The target is a lysozyme inhibitor LprI N-terminal domain-containing protein from Pseudomonadota.

Target sequence: MTLLLLVAFPVLAQECSATDAQAVESSVDSLDSWGSIHAAYQRYSYCDDGAIAEGFTDRVVHLLATQWASLSQVRRLIAHDPEFQDFVLRHINASALTSELDRVAHLARHQCPRSATLLCNQIAEAASER

Starting binder sequence: GLTYKEKDEIVKKESAELKKKYFDKYNGDAEKVVKAVVKELKKRGFSFSEGELEFMIRIFYKKFVEEEEKRRKKKR

Modelled complex:
Amino acid sequence: MTLLLLVAFPVLAQECSATDAQAVESSVDSLDSWGSIHAAYQRYSYCDDGAIAEGFTDRVVHLLATQWASLSQVRRLIAHDPEFQDFVLRHINASALTSELDRVAHLARHQCPRSATLLCNQIAEAASER
Amino acid sequence: GLTYKEKDEIVKKESAELKKKYFDKYNGDAEKVVKAVVKELKKRGFSFSEGELEFMIRIFYKKFVEEEEKRRKKKR
Repeated sequence: MTLLLLVAFPVLAQECSATDAQAVESSVDSLDSWGSIHAAYQRYSYCDDGAIAEGFTDRVVHLLATQWASLSQVRRLIAHDPEFQDFVLRHINASALTSELDRVAHLARHQCPRSATLLCNQIAEAASER
Repeated sequence: GLTYKEKDEIVKKESAELKKKYFDKYNGDAEKVVKAVVKELKKRGFSFSEGELEFMIRIFYKKFVEEEEKRRKKKR
């Protein structure tokens, strides 16, 4: 008779430690691609609060505003990780620069690839919500 | 202890007037303003690390600059 020793570790909601917060804080300014944003989201989503969340918002909105053609990369990442869509959309909000939010809303309404109509509608709505 | 959101709200509130003061003093120079605001916040006895404060203020200052420049354009 084989006795399985169950090592019961408590299942705790992961909290953002000071070390993890420092790691994400030091990387925010270099999140200059959707791949890097997605990797940071996957690794540090539990740190996505306060100034760190505002930092993610700054990066998401900036990429949309200045590199709109990269929307195809966002769509590919969402296809592989559907929860990334909610991350992107919740980081289009009033903590971003108003000038960039206005540009994102304009791009989503007037420069939307036909294959991305639903996503563009969601982006435009998020960028216009104040 | 304080959650990260609670720390953020405290720093945002405590830095509000300092951002404006040092924006005027340094003519908007981001590096100088952030450094000065962090220095003053450390004197107020917060238990936050200098790196944490610097990150928070750098993030908050970007939006502040946009709003302040818009406000000054309206006065003209």

Every structure and binding outcome here is a computed prediction rather than a measurement.

## Design 1

Problem: In the starting binder, our template, Lys62 forms a salt bridge with target Asp58, and Glu66 hydrogen-bonds to target Thr98 and Ser99. Might you tell me whether Lys62Ser with Glu66Lys weakens predicted binding?

Solution: Yes, greatly, and no reliable pose emerges. Serine cannot form a salt bridge, and lysine cannot accept hydrogen bonds as glutamate does, so either could be responsible.

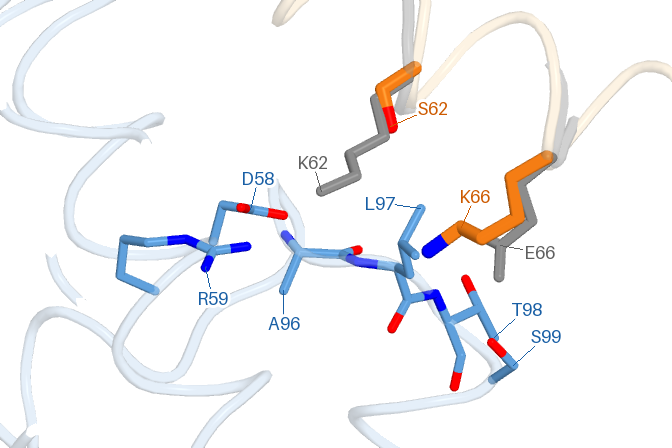
Lys62Ser and Glu66Lys, overlaid on the earlier pose near target Asp58, Thr98 and Ser99, with old side chains gray, new ones orange and target residues blue. Dashes in these pictures mark polar contacts in a single prediction; a bond that most other predictions lack is treated as absent in the text.

## Design 2

Problem: Binder Lys12 pairs with target Glu54, while Glu66 holds the target's Leu97 to Ser99 stretch. Is the Lys12Arg, Glu66Ala variant predicted to bind more strongly than the template?

Solution: No, far more weakly. Arg12 keeps the salt bridge, but Ala66 only grazes target Leu97, making the lost hydrogen bonds at 66 the likelier cause.

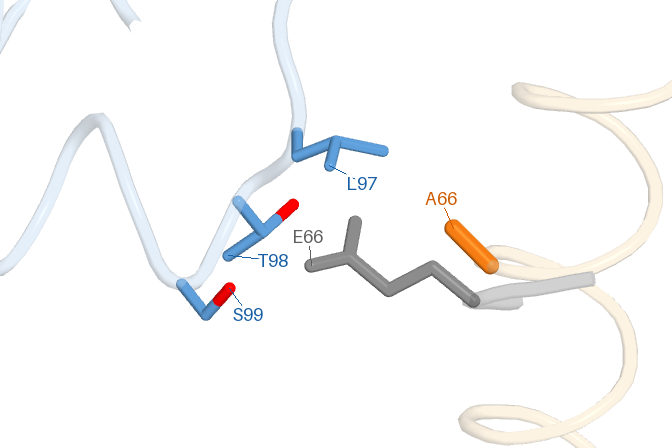
Glu66Ala beside target Leu97, Thr98 and Ser99.

## Design 3

Problem: Binder Phe60 rests against target Ala51 and Glu54, and Glu66 bonds to the backbone of target Thr98 and Ser99. Is Phe60His with Glu66Gln worth synthesizing for tighter binding?

Solution: No, it is predicted to bind worse. His60 trades packing on target Glu54 for a hydrogen bond, and Gln66 loses the bond to the target's Ser99 backbone. Either change could matter.

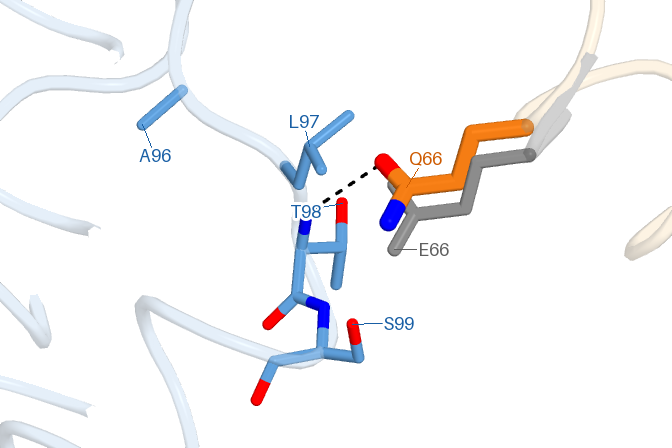
Glu66Gln beside target Leu97, Thr98 and Ser99.

## Design 4

Problem: Binder Glu9 has no steady contact, while Phe60 touches target Ala51 and Glu54. Would you expect Glu9Asp with Phe60Tyr to weaken binding?

Solution: Not weaker; predicted binding is stronger, in fact, and this becomes the template. Tyr60 keeps the packing and hydrogen-bonds to the target's Ala51 backbone, while binder Glu52 gains contacts with target Gln22 and Glu25. Asp9 stays out of contact, so the new hydroxyl plausibly helps, though it is not tested alone.

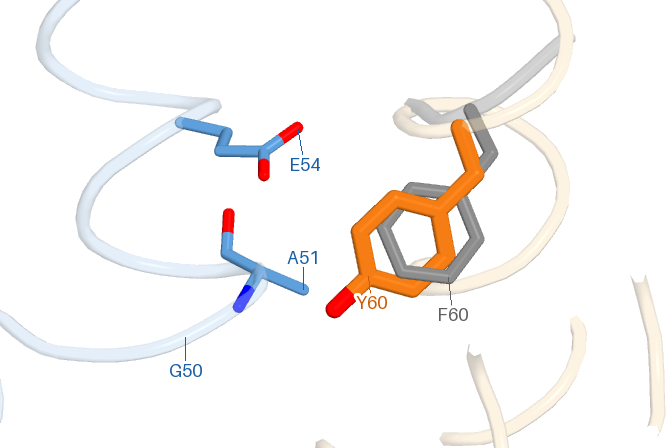
Phe60Tyr beside target Ala51 and Glu54.

## Design 5

Problem: Binder Tyr4, in helix 1, packs against target Ala21 and Ile52 and hydrogen-bonds to target Glu25. Binder Ser49, in a loop, brushes target Gln22. Does Tyr4Trp with Ser49Arg strengthen predicted binding?

Solution: No, it weakens it. Arg49 gains a salt bridge to target Glu25, but Trp4 shifts to target Asp49 and Gly50, and binder Lys5 and Asp8 lose contacts. The larger ring may unseat helix 1.

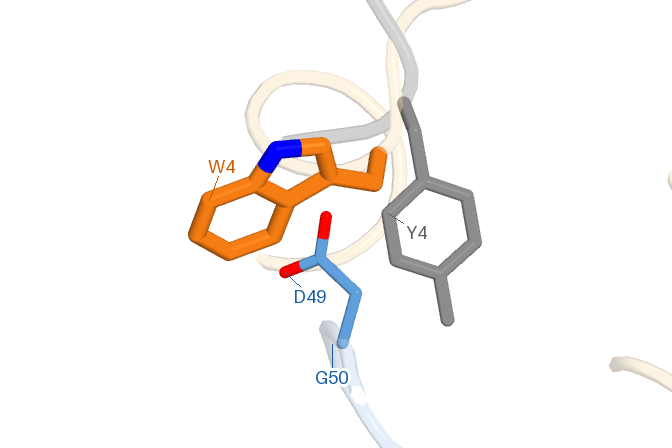
Tyr4Trp near target Asp49 and Gly50, with the old binder overlaid on the new pose.

## Design 6

Problem: Binder Leu2 has no steady contact; Phe55, in helix 3, nestles against target Glu25, Val28, Ala51 and Ile52. Is Leu2Met with Phe55Pro worth making?

Solution: No, predicted binding is far worse. Met2 makes no steady contact either, and Pro55 reaches only target Glu25. Proline probably leaves the hydrophobic patch uncovered and may also distort the helix.

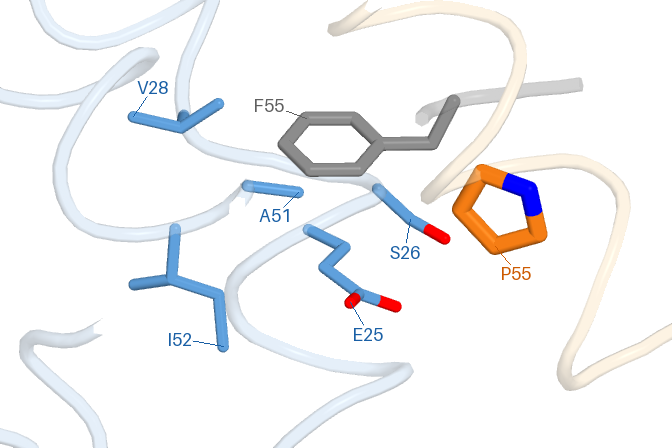
Phe55Pro near target Glu25, Val28, Ala51 and Ile52.

## Design 7

Problem: Binder Lys12 pairs with target Glu54. Binder Lys63 hydrogen-bonds to target Thr98 and the backbone of target Ala94 and Ala96. Could you tell me whether Lys12Gln with Lys63Arg weakens predicted binding?

Solution: Yes, it does. Gln12 replaces the salt bridge with a hydrogen bond, and Arg63 merely rests against target Ser95. Arginine's broad tip may fit poorly where lysine's compact one sits, though the lost charge at 12 could contribute.

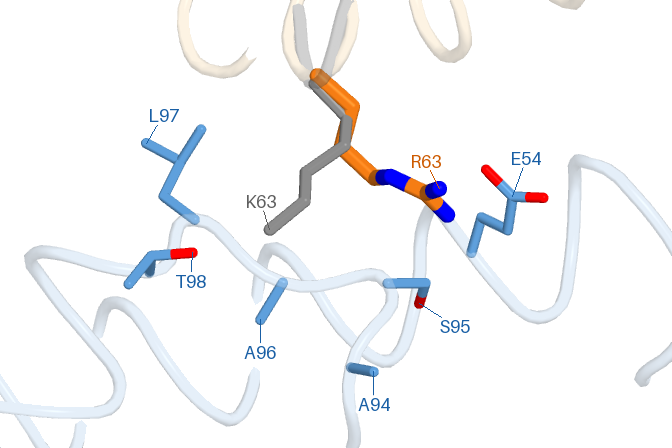
Lys63Arg beside target Ala94, Ser95, Ala96 and Thr98.

## Design 8

Problem: Binder Phe55 covers target Val28, Ala51 and Ile52, and Glu66 bonds to target Thr98 and Ser99. Is the Phe55Leu, Glu66Tyr variant a stronger predicted binder?

Solution: No, a much weaker one, without a dependable pose. Leucine offers less surface than phenylalanine, and tyrosine is a bulky substitute for a carboxylate; their effects cannot be separated.

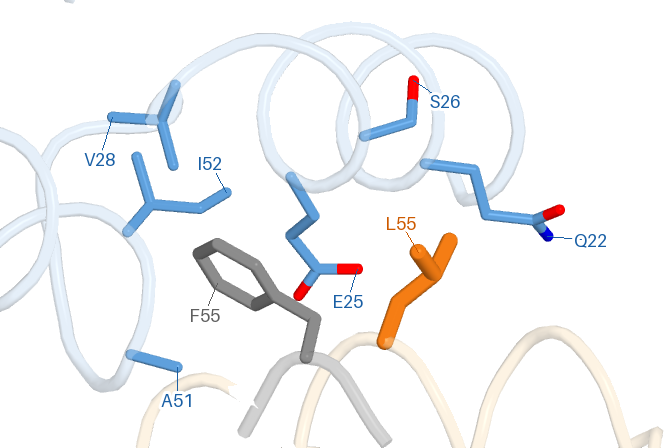
Phe55Leu near target Val28, Ala51 and Ile52.

## Design 9

Problem: Binder Ile59 leans on target Glu54, while Lys62 pairs with target Asp58 and touches target Leu97. If we want tighter binding, should we synthesize Ile59Asn with Lys62Arg?

Solution: No, it is expected to bind far worse. Asn59 bonds to the target's Gly55 backbone, and Arg62 keeps the salt bridge, but their packing on target Glu54 and Leu97 disappears, as does binder Tyr60's hydrogen bond. Polar contacts apparently cannot replace that fit.

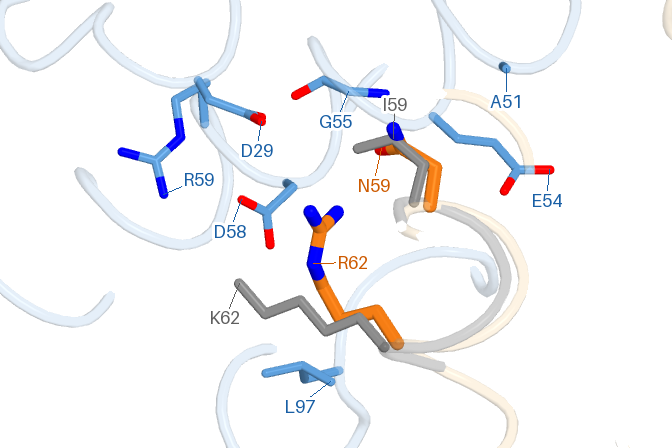
Ile59Asn and Lys62Arg near target Glu54, Gly55, Asp58 and Leu97.

## Design 10

Problem: Binder Ile59 and Tyr60 both lie against target Glu54, and Tyr60 also bonds to target Ala51. I wonder whether Ile59Leu with Tyr60Trp weakens predicted binding?

Solution: Yes, severely, and the pose becomes uncertain. Both replacements are hydrophobic, which suggests that shape matters at one or both positions.

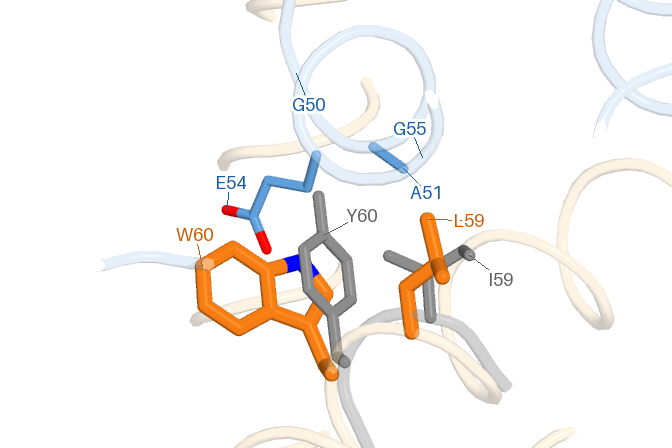
Ile59Leu and Tyr60Trp, overlaid on the earlier pose near target Ala51 and Glu54.

## Design 11

Problem: Binder Glu52 hydrogen-bonds to target Gln22 but lies near the like-charged target Glu25. Binder Met56 touches target Ala51 in the starting design. Does Glu52Ile with Met56Phe outdo the template in predicted binding?

Solution: No, it falls far short, with no trustworthy pose. Isoleucine removes the like charge but also the hydrogen bond, and a rigid ring at 56 may crowd the interface.

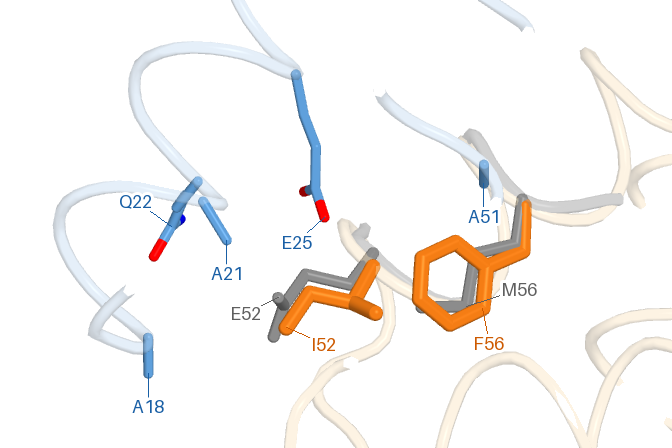
Glu52Ile and Met56Phe near target Gln22, Glu25 and Ala51.

## Design 12

Problem: Binder Lys63 donates hydrogen bonds to target Ala94, Ala96 and Thr98. Is Lys63Met worth synthesizing?

Solution: No, predicted binding is far worse, and no convincing pose forms. This lone mutation keeps a long, flexible side chain but removes its charged amine. Together with the bonds lost by arginine, that suggests the target's loop needs a precisely placed donor.

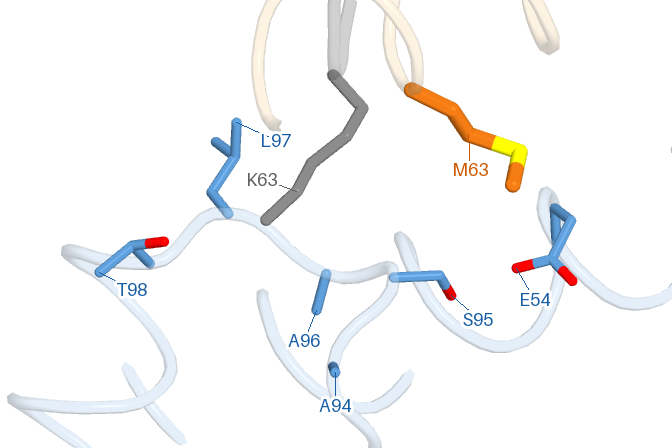
Lys63Met near target Ala94, Ala96 and Thr98.

## Design 13

Problem: Binder Lys5 rests against target Asp49. Might Lys5Arg make a weaker binder?

Solution: Not weaker, just about equivalent in the prediction, so the template stays. Arg5 keeps the packing and adds a salt bridge to target Asp49. Perhaps competition from water leaves that pairing little to contribute.

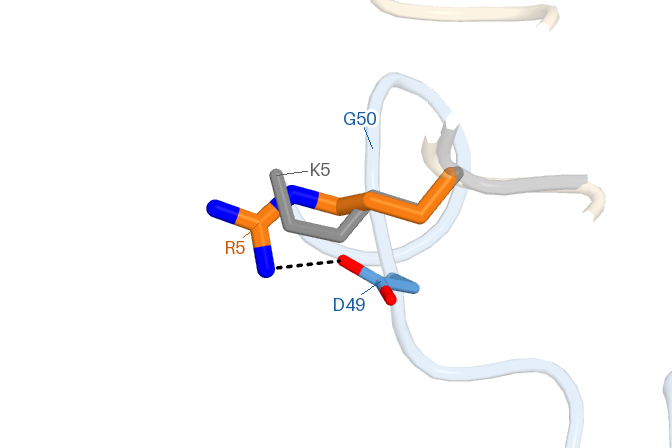
Lys5Arg beside target Asp49 and Gly50.

## Design 14

Problem: Binder Phe55 covers the patch around target Val28 and Ile52, and Ile59 touches target Glu54. Is the Phe55Thr, Ile59Glu variant predicted to bind more strongly?

Solution: No, far more weakly, and its placement is unreliable. Threonine probably covers too little of the patch, and glutamate would bring negative charge toward target Glu54 and Asp58.

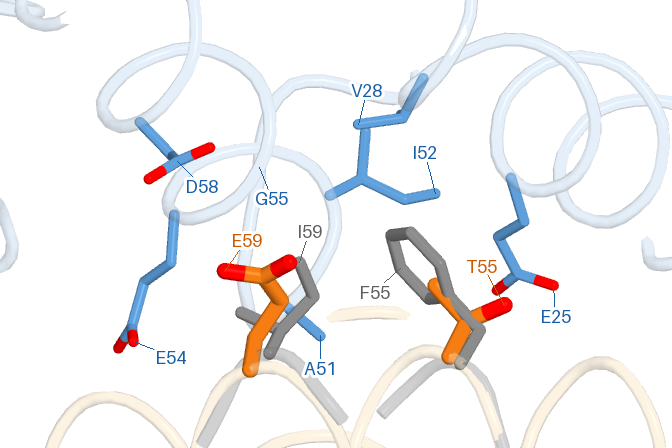
Phe55Thr and Ile59Glu, overlaid on the earlier pose near target Val28, Ile52, Glu54 and Asp58.

## Design 15

Problem: Binder Arg58 forms a salt bridge with target Asp29. Is Arg58Lys worth making for tighter binding?

Solution: Probably not; predicted binding looks unchanged, and the template keeps arginine. Lys58 forms the same bridge, so either positive side chain seems to serve.

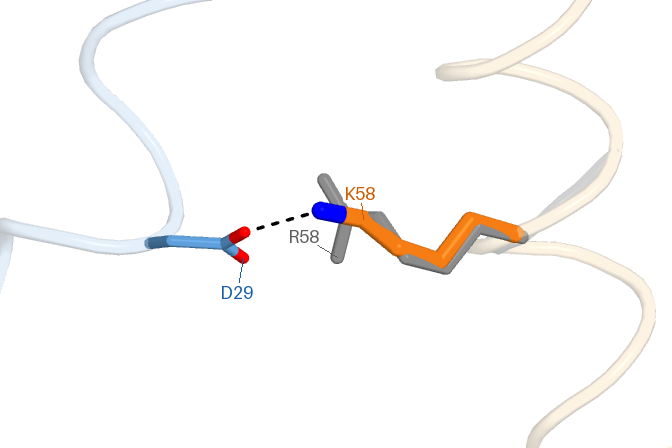
Arg58Lys beside target Asp29.

## Design 16

Problem: Binder Phe55 contacts target Val28 and Ile52, while Glu66 reaches target Thr98 and Ser99. Can you say whether Phe55Val with Glu66Ser weakens predicted binding?

Solution: Yes, sharply, leaving no credible pose. Both side chains are shorter and may no longer reach their partners.

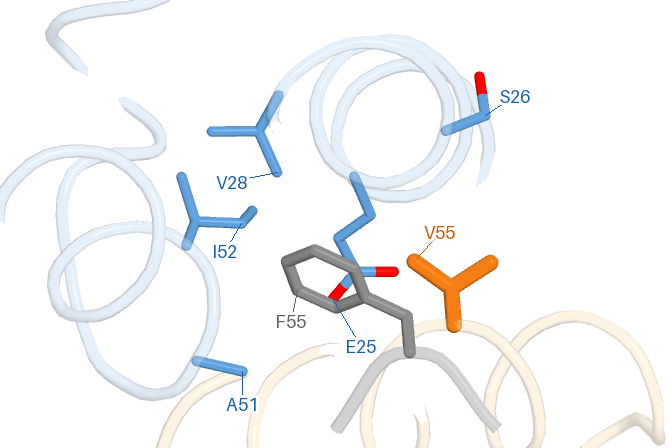
Phe55Val near target Val28, Ala51 and Ile52.

## Design 17

Problem: Binder Phe55 and Tyr60 both pack against target Ala51, and Tyr60 also bonds to its backbone. Does Phe55Val with Tyr60Phe give stronger predicted binding?

Solution: No, much weaker, and the pose is unresolved. The starting binder has a defined pose with Phe60, so suspicion falls mainly on losing the ring at 55.

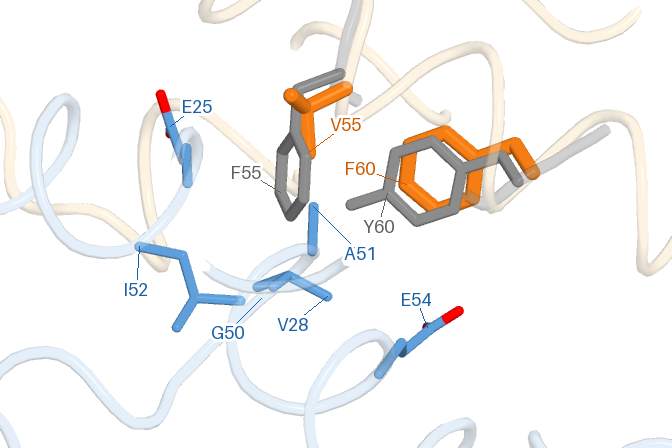
Phe55Val and Tyr60Phe, overlaid on the earlier pose near target Val28, Ala51, Ile52 and Glu54.

## Design 18

Problem: Binder Glu52 touches target Gln22 and Glu25, while Val65 has no steady contact. Is Glu52Asp with Val65Ala worth synthesizing?

Solution: Yes, likely so: predicted binding improves, and both mutations enter the template. Asp52 loses the hydrogen bond and packing yet stays near the negative target Glu25, and Ala65 remains out of contact. Binder Ile59 gains packing on target Ala51 as Asp8 loses it. These contacts do not explain the improvement.

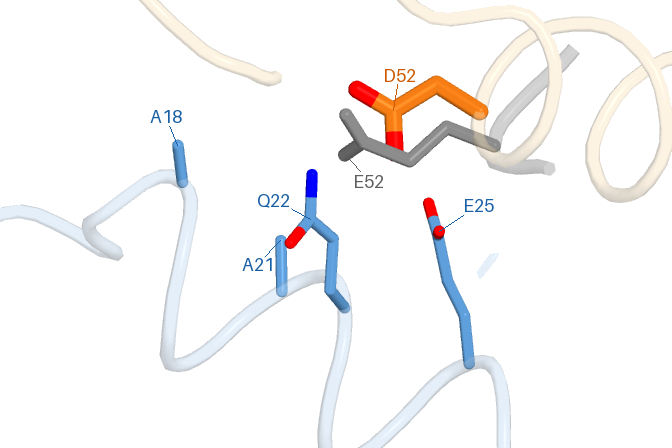
Glu52Asp near target Gln22 and Glu25.

## Design 19

Problem: Binder Asp8 touches target Gly50 and hydrogen-bonds to the target's Ala51 backbone. Would you expect Asp8Thr to weaken binding?

Solution: Not weaker; predicted binding is stronger, and Thr8 is kept. It preserves the backbone bond and packs against target Ala51, while binder Ile59 and Tyr60 lose their contacts with that alanine. Binder Tyr4 and Lys5 gain contacts with target Asp49 and Gly50, respectively. A neutral side chain with a hydroxyl and a methyl group plausibly suits this acidic neighborhood better than aspartate.

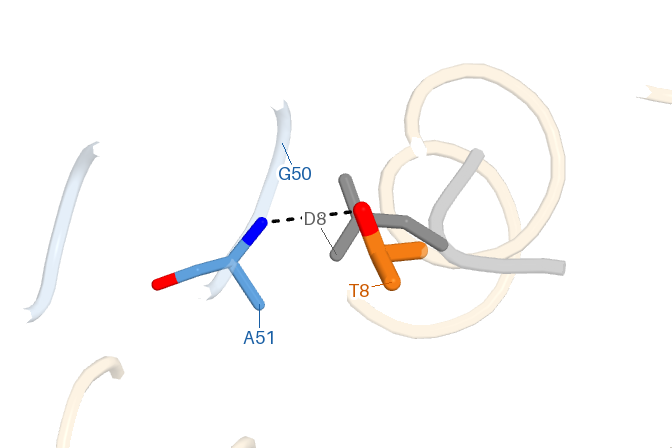
Asp8Thr beside target Gly50 and Ala51.

## What the target favors

The best design is Design 19, carrying Asp8Thr, Glu9Asp, Glu52Asp, Phe60Tyr and Val65Ala. Its modelled interface is well defined, and it is predicted to bind far better than the starting binder.

Final binder sequence: GLTYKEKTDIVKKESAELKKKYFDKYNGDAEKVVKAVVKELKKRGFSFSEGDLEFMIRIYYKKFAEEEEKRRKKKR

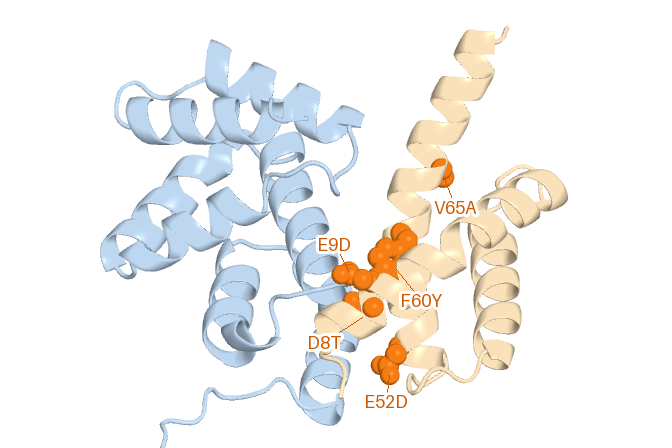
The final complex, with the target pale blue, the binder pale orange and side chains that differ from the start as orange spheres.

On binder helix 3, the predictions favor Phe55 over the target's Val28, Ala51 and Ile52 patch, with Ile59 and Tyr60 against target Glu54. Further along, they favor Lys63 donating hydrogen bonds to the target's loop around Ala94 and Ala96, and Glu66 accepting them from target Thr98 and Ser99. Binder Asp52 is retained, and in the final model it bonds to target Gln22.

On binder helix 1, they favor Tyr4 bonding to target Glu25 and a small, neutral Thr8 at target Ala51. Positive side chains at binder positions 12, 58 and 62 meet target Glu54, Asp29 and Asp58, respectively. Lysine and arginine appear interchangeable at 5 and 58, but that does not appear to extend to 63.

The predictions discourage removing the amine at binder position 63, shrinking the ring at 55, replacing Ile59 or Glu66, and placing tryptophan at 4 or 60. Only the first of these warnings rests on a lone mutation; the others are inferred from pairs.